Interviewer: The target is a cobalamin biosynthesis protein from Sneathiella, with this sequence: MKAFLGIGFRSDATLASFEDVYEKVNSGFHICGVATLSGKEKTPAFIQFISEMDVPVSVHSRESLGRFKTPSVTVKSVEIYGVSSVAEASALAAAGPSSRLCGKRQVSDDGMATAAIAMQRKTVGEV

The starting binder is this nanobody, numbered sequentially along its chain: EVQLVESGGGVVQPGGSLRLSCVASRILVSEVLIAWYRQTPGNQRDWLATIFTDGDTVYADSVKGRFTVSRDNAKNTVYLQMNSLRPEDTALYYCRDLLYNYWGQGTLVTVSS

Co-folded model of the target and the binder:
């Protein structure tokens, strides 16, 4: 079972922002990759966070993420990026076709970071 | 399978310089994100710098102004130029491909008078 973490955030997010939202969203998933919107990966605090995770990091274009319909819609994200939810869309993009969101999108206490988990779909009979 | 091989480590005096190399195989350094890390015994790895596919670079505050990352696509190599070295820069230095999460084996840098 492969789970993928999607992260959206403001430029002033800190390592604490990412650690907080990760703790909130992860209820025991084995995270196999972290994903975000292209350009966001250049933020030092995010780089520090992903350094602690020791998993692949994927970045996804506005065009790619804009194709997703997500349960959460952030007006500012739509206006700026054309993406309804960076966290949800990037998680789904990383998890691949037929993936699904697991649990609720979470927001850090300081409001600077959001996270979502998507599961790669498995064939029937996988234990 | 992707391989990353670091080299160029050694012993250098405080204030000295070294250039580390990270040679990649089975990936193109121009198509992935390559980061440099260092680790001292008993501690977690510290991120130092990242070079992005477009050639942009980002540095940790602890090394900004002293360390420079560059890339030679023809040699499929990423470099870490380390200047004004201090004893606290003594560590095992690693390169890492962030997209596929491959690590090199490390090259040792010792800064000692």
């Amino acid at each position: 079972m492969k789970a993928f973490l999607g992260i959206g955030f403001r430029s002033d997010a800190t390592l604490a922002s990412f650690e907080d939202v990760y703790e909130k969203v992860n209820s025991g998933f084995h995270i196999c990759g972290v994903a975000t919107l292209s350009g966001k990966e250049k933020t030092p605090a995010f780089i520090q966070f992903i350094s602690e995770m020791d998993v692949p990091v994927s970045v996804h274009s506005r065009e790619s993420l804009g194709r997703f319909k997500t349960p959460s819609v952030t007006v500012k994200s739509v206006e700026i990026y054309g993406v309804s939810s960076v966290a949800e869309a990037s998680a789904l993009a990383a998890a691949g076709p037929s993936s699904r969101l697991c649990g609720k999108r979470q927001v850090s206490d300081d409001g600077m970071a959001t996270a979502a988990i998507a599961m790669q779909r498995k064939t029937v009979g996988e234990v | 399978e992707v391989q990353l091989v670091e080299s160029g480590g050694g012993v250098v005096q405080p204030g000295g310089s070294l250039r580390l190399s990270c040679v990649a195989s089975r990936i193109l350094v121009s198509e992935v994100l390559i980061a440099w890390y260092r680790q001292t015994p008993g501690n977690q790895r510290d991120w130092l710098a990242t070079i992005f596919t477009d050639g942009d670079t980002v540095y940790a505050d602890s090394v900004k102004g002293r360390f420079t990352v560059s890339r030679d696509n023809a040699k499929n190599t990423v470099y870490l130029q380390m200047n004004s070295l201090r004893p606290e820069d003594t560590a095992l230095y690693y390169c890492r491909d962030l997209l596929y999460n491959y690590w090199g084996q490390g090259t040792l840098v010792t800064v000692s008078s």

Designer: Structures and outcomes alike are computed, not measured, with each effect drawn from comparing predicted interfaces.

Interviewer: The first candidate combines L98Y and L99V in the binder's CDR3. Is that likely to hurt the interaction?

Designer: No, it is predicted to help, and the pair becomes the running best. Y98 keeps leucine's backbone hydrogen bond to target V57 and adds packing against target I50 and V57. Position 99 only grazes the target before and after, while binder Y37 loses its hydrogen bond to target S51. This candidate alone cannot tell us which substitution helps.

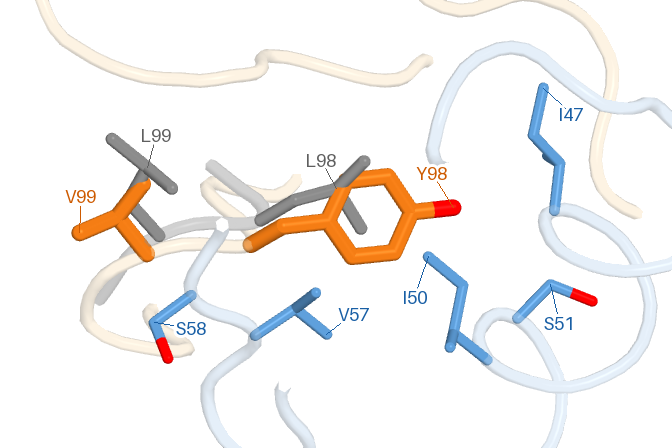
L98Y and L99V near target I47, I50, S51, V57 and S58, with old side chains gray, new ones orange and target residues blue. Only one of the repeated predictions is pictured each time, with dashes for its possible hydrogen bonds; a bond that most other predictions lack is treated as absent in the text.

Interviewer: After N101I, also in CDR3, does the binder hold the target more or less avidly?

Designer: Far less avidly, the prediction says. N101 hydrogen-bonds to both the backbone and side chain of target D54 and rests against target V55 and P56. Isoleucine's side chain cannot form those bonds, which may be why the binder can no longer be placed reliably. N101 stays.

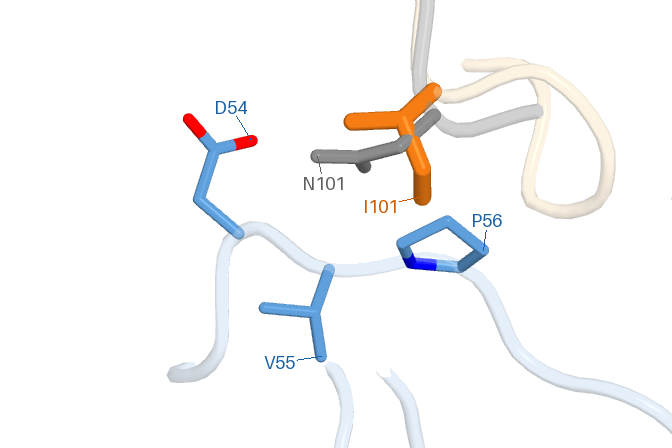
N101I beside target D54, V55 and P56.

Interviewer: Is binding preserved with Y98L, which restores the original CDR3 leucine?

Designer: Preserved and improved, as modelled, so this is the new running best. The backbone bond to target V57 remains and tyrosine's packing on target I50 and V57 disappears, so the contacts don't explain the gain. Only L99V now separates us from the start, which shows that it is favorable by itself.

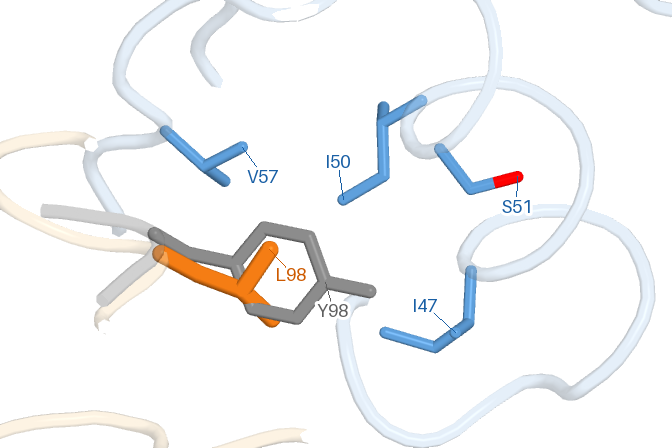
Y98L with target I47, I50, S51 and V57.

Interviewer: Does N101S give better affinity than the running best has?

Designer: No, much poorer predicted affinity. Serine keeps a hydrogen bond to target D54 and the packing on V55 and P56, and binder R96 even gains a salt bridge to that aspartate. But the bond to the backbone of target D54 is gone. Serine's short hydroxyl probably cannot serve both partners as asparagine's amide does.

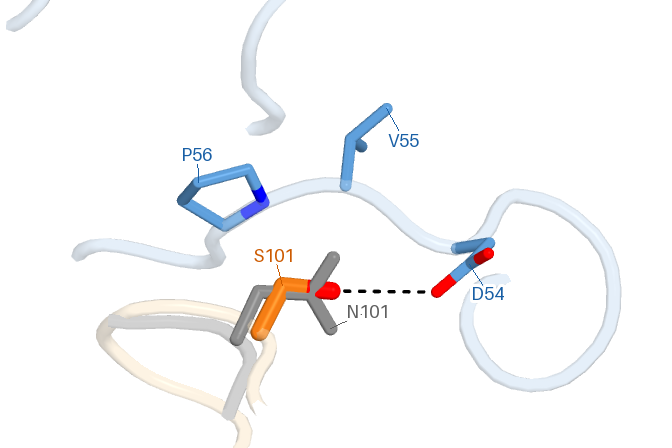
N101S beside target D54, V55 and P56.

Interviewer: Suppose someone swaps in Y100P in CDR3. Is that an upgrade for binding?

Designer: No, a large predicted downgrade, with no dependable bound arrangement. Y100 only brushes target P56, so lost contact explains little. Proline restricts the backbone and removes its amide hydrogen, and might distort the loop between binder L98 and N101, which both hydrogen-bond to the target.

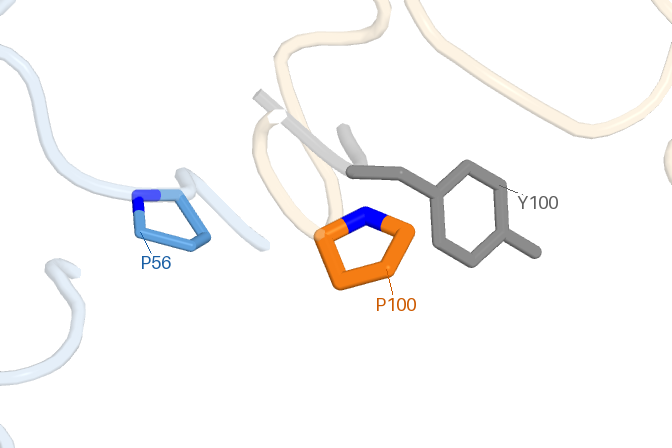
Y100P next to target P56.

Interviewer: Is N101I likely to hurt now that the binder has leucine back at 98?

Designer: Yes, it is again expected to hurt badly. Asparagine's hydrogen bonds to target D54 give way to an uncertain placement. Since this happens with either tyrosine or leucine at binder position 98, the trouble seems to lie with isoleucine at 101 itself.

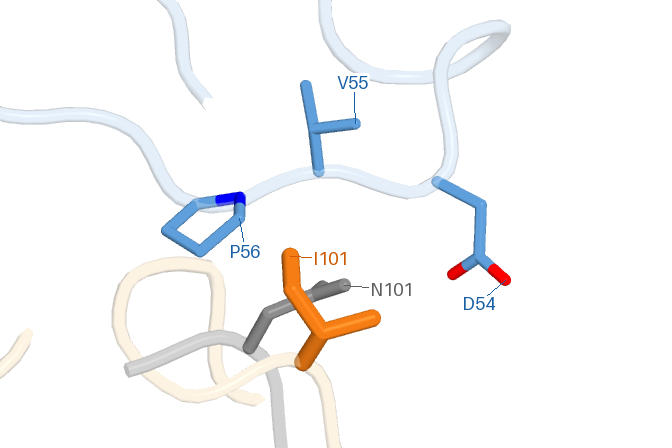
N101I with target D54, V55 and P56.

Interviewer: After D56P in the binder's CDR2, is binding more or less avid?

Designer: Much less avid, by prediction. Binder D56 lies against target K42 and forms a salt bridge with it, whereas the proline variant yields no trustworthy complex. Proline removes the negative charge and may also bend the loop, and this candidate cannot separate those effects.

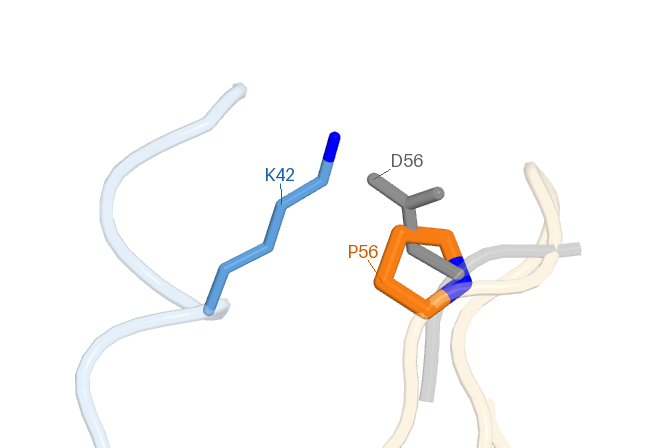
D56P next to target K42.

Interviewer: Is binding preserved with F52W, in the same loop?

Designer: No, predicted binding is sharply reduced. F52 fits against target E41, K42 and I47, and with tryptophan the binder's position becomes unclear. Both side chains are aromatic, so I suspect the larger double ring is too bulky for this spot.

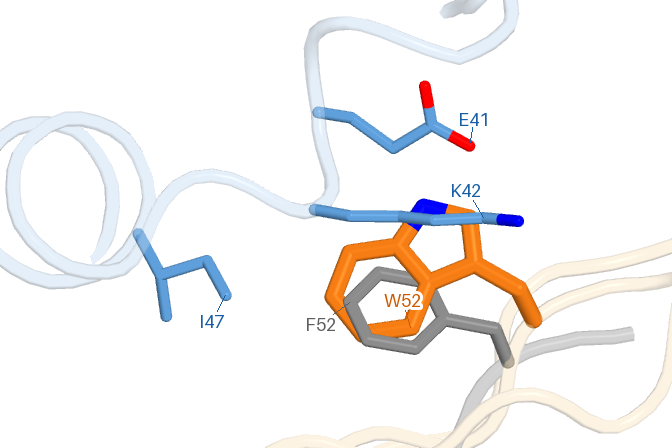
F52W among target E41, K42 and I47.

Interviewer: Does D56G give the binder better affinity than the running best?

Designer: No, poorer computed affinity, though the drop is less severe than with proline. Glycine makes no lasting contact with the target, giving up both the packing and the salt bridge with K42. Both replacements fare worse than aspartate, which suggests that its side chain matters and that proline adds a backbone penalty.

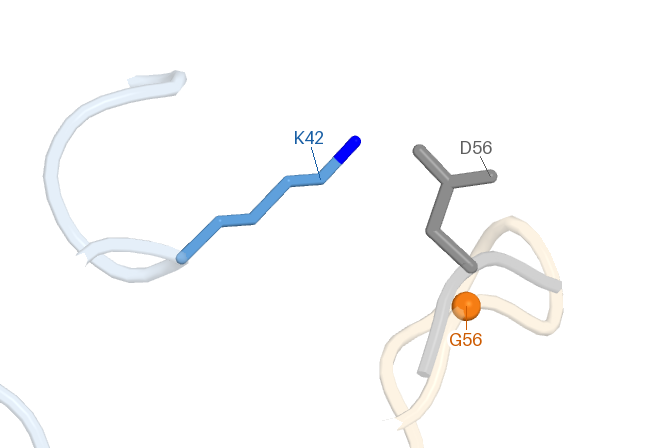
D56G next to target K42.

Interviewer: Suppose the binder's own D54, in CDR2, takes the substitution D54N. Is that an upgrade?

Designer: No, a steep downgrade in modelled binding. This aspartate also forms a salt bridge with target K42, and the variant has no convincing docked position. Asparagine is nearly the same size but neutral, so charge is probably what counts here.

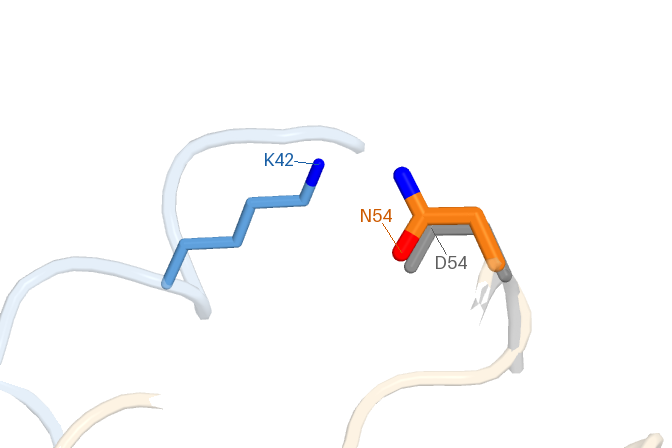
Binder D54N next to target K42.

Interviewer: Are V99M and N101M together, both in CDR3, likely to harm the interaction?

Designer: Yes, they are predicted to harm it greatly. V99 only skims target P56 and V57, while N101 bonds to target D54. With both methionines, the complex is too uncertain to read. Losing the amide would fit the other results at 101, but V99M may contribute too.

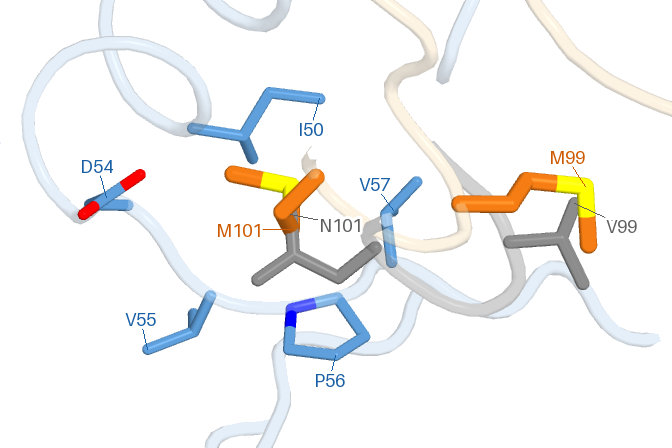
V99M and N101M near target I50, D54, V55, P56 and V57.

Interviewer: With V99I alone, does the binder bind more or less avidly?

Designer: Far less avidly in the prediction, so valine stays. Isoleucine touches target P56 and V57 just as lightly, and over in CDR2, binder D56 loses its packing against target K42. The local contacts don't account for so large a drop.

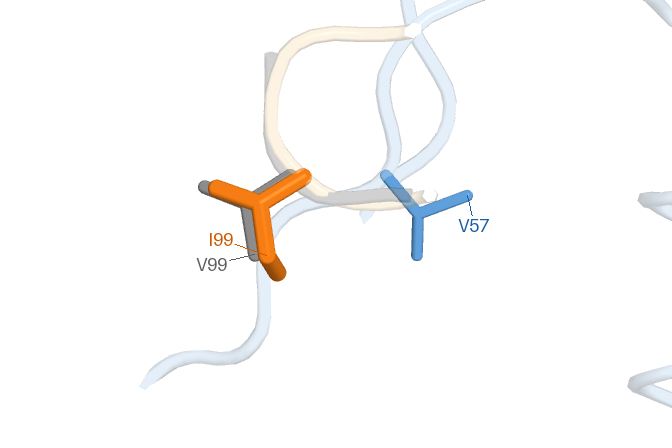
V99I beside target V57.

Interviewer: Is binding preserved in the L33W variant, in CDR1?

Designer: Preserved and improved, according to the prediction, and W33 joins the running best. Leucine hardly reaches target E41, whereas tryptophan packs against target E41, V57 and V59. Binder V58 also gains contact with target K42. The broad ring seems to span a gap to the target's nonpolar strand valines.

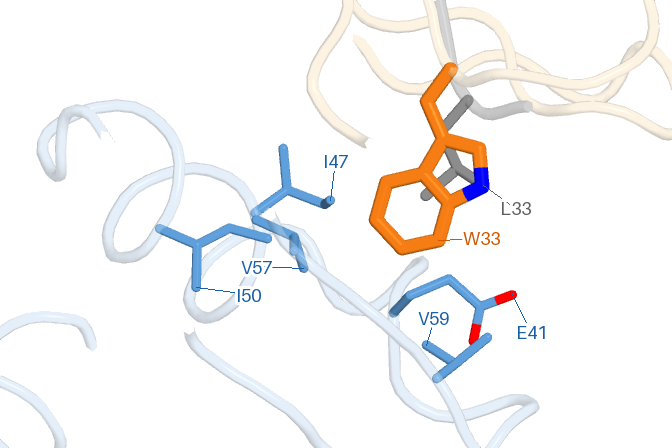
L33W with target E41, I47, I50, V57 and V59.

Interviewer: Does N101Y give better affinity than this running best?

Designer: No, the expected affinity is far poorer, and no reliable binding mode emerges. Tyrosine can form hydrogen bonds, but its hydroxyl sits at the end of a bulky ring. It probably cannot reproduce asparagine's close fit against target D54, V55 and P56.

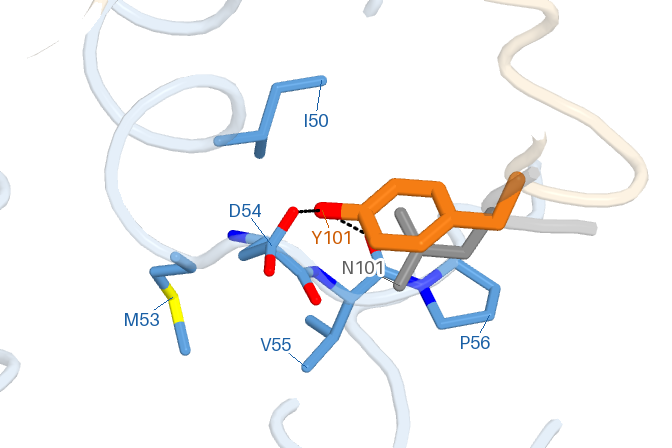
N101Y near target I50, M53, D54, V55 and P56.

Interviewer: Suppose V58E in CDR2 comes with N101K in CDR3. Would that be an upgrade?

Designer: No, a major predicted downgrade that leaves the binder's placement unresolved. V58 sits against target K42 and P44, and N101 supplies the bonds to target D54. Glutamate puts a charge where a nonpolar side chain packs, and lysine replaces a compact amide with a long, charged chain. Either or both could be responsible.

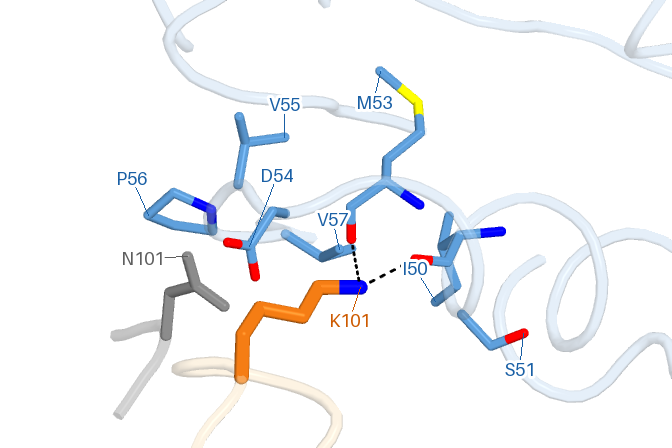
N101K near target I50, S51, M53, D54, V55, P56 and V57.

Interviewer: Is L98M, in CDR3, likely to hurt the interaction?

Designer: No, the prediction is that it helps, and it is carried forward. Methionine retains the backbone bond to target V57 and adds packing against I47, I50 and S51 on the target's helix. Binder W103 also gains packing on target D54. A flexible, unbranched chain may settle against that helix better than branched leucine or rigid tyrosine.

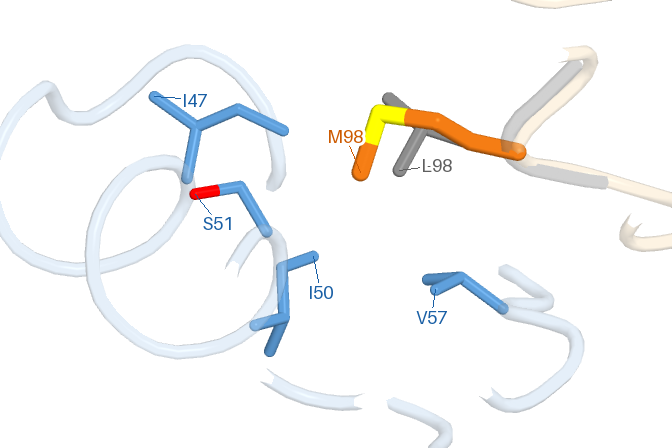
L98M with target I47, I50, S51 and V57.

Interviewer: Which design is best overall?

Designer: The one carrying L33W, L98M and L99V. It is predicted to bind far better than the start, with a confidently modelled interface. Its sequence is: EVQLVESGGGVVQPGGSLRLSCVASRILVSEVWIAWYRQTPGNQRDWLATIFTDGDTVYADSVKGRFTVSRDNAKNTVYLQMNSLRPEDTALYYCRDMVYNYWGQGTLVTVSS

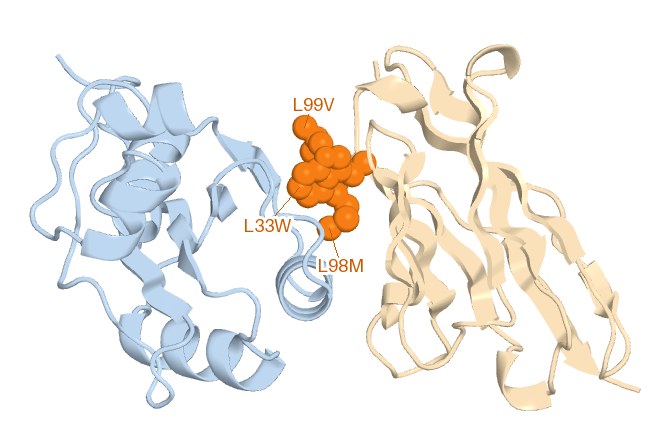
The final complex, with the target pale blue, the binder pale orange and the side chains that differ from the start as orange spheres.

Interviewer: So what does this target want from a binder?

Designer: The predictions favor nonpolar packing between two polar anchors. At one, the binder's negatively charged D54 and D56 pair with target K42. At the other, the compact amide of binder N101 holds target D54, supported by binder W103, while binder R96 bonds to the backbone of target S51, M53 and V55.

Between them, the predictions favor a large aromatic at binder position 33 to reach target V57 and V59, and a flexible methionine at 98 that meets the helix while its backbone pairs with target V57. Binder F52 and V58, with framework Y37 and W47, complete the packing on the helix and the neighboring loop. Small valine does best of the residues tried at 99, despite scant contact.

They argue against removing either CDR2 aspartate's charge, replacing N101, enlarging F52 or V99, and putting proline at binder position 56 or 100. Extra bulk appears to pay only where it fits the target's surface and leaves the polar anchors intact.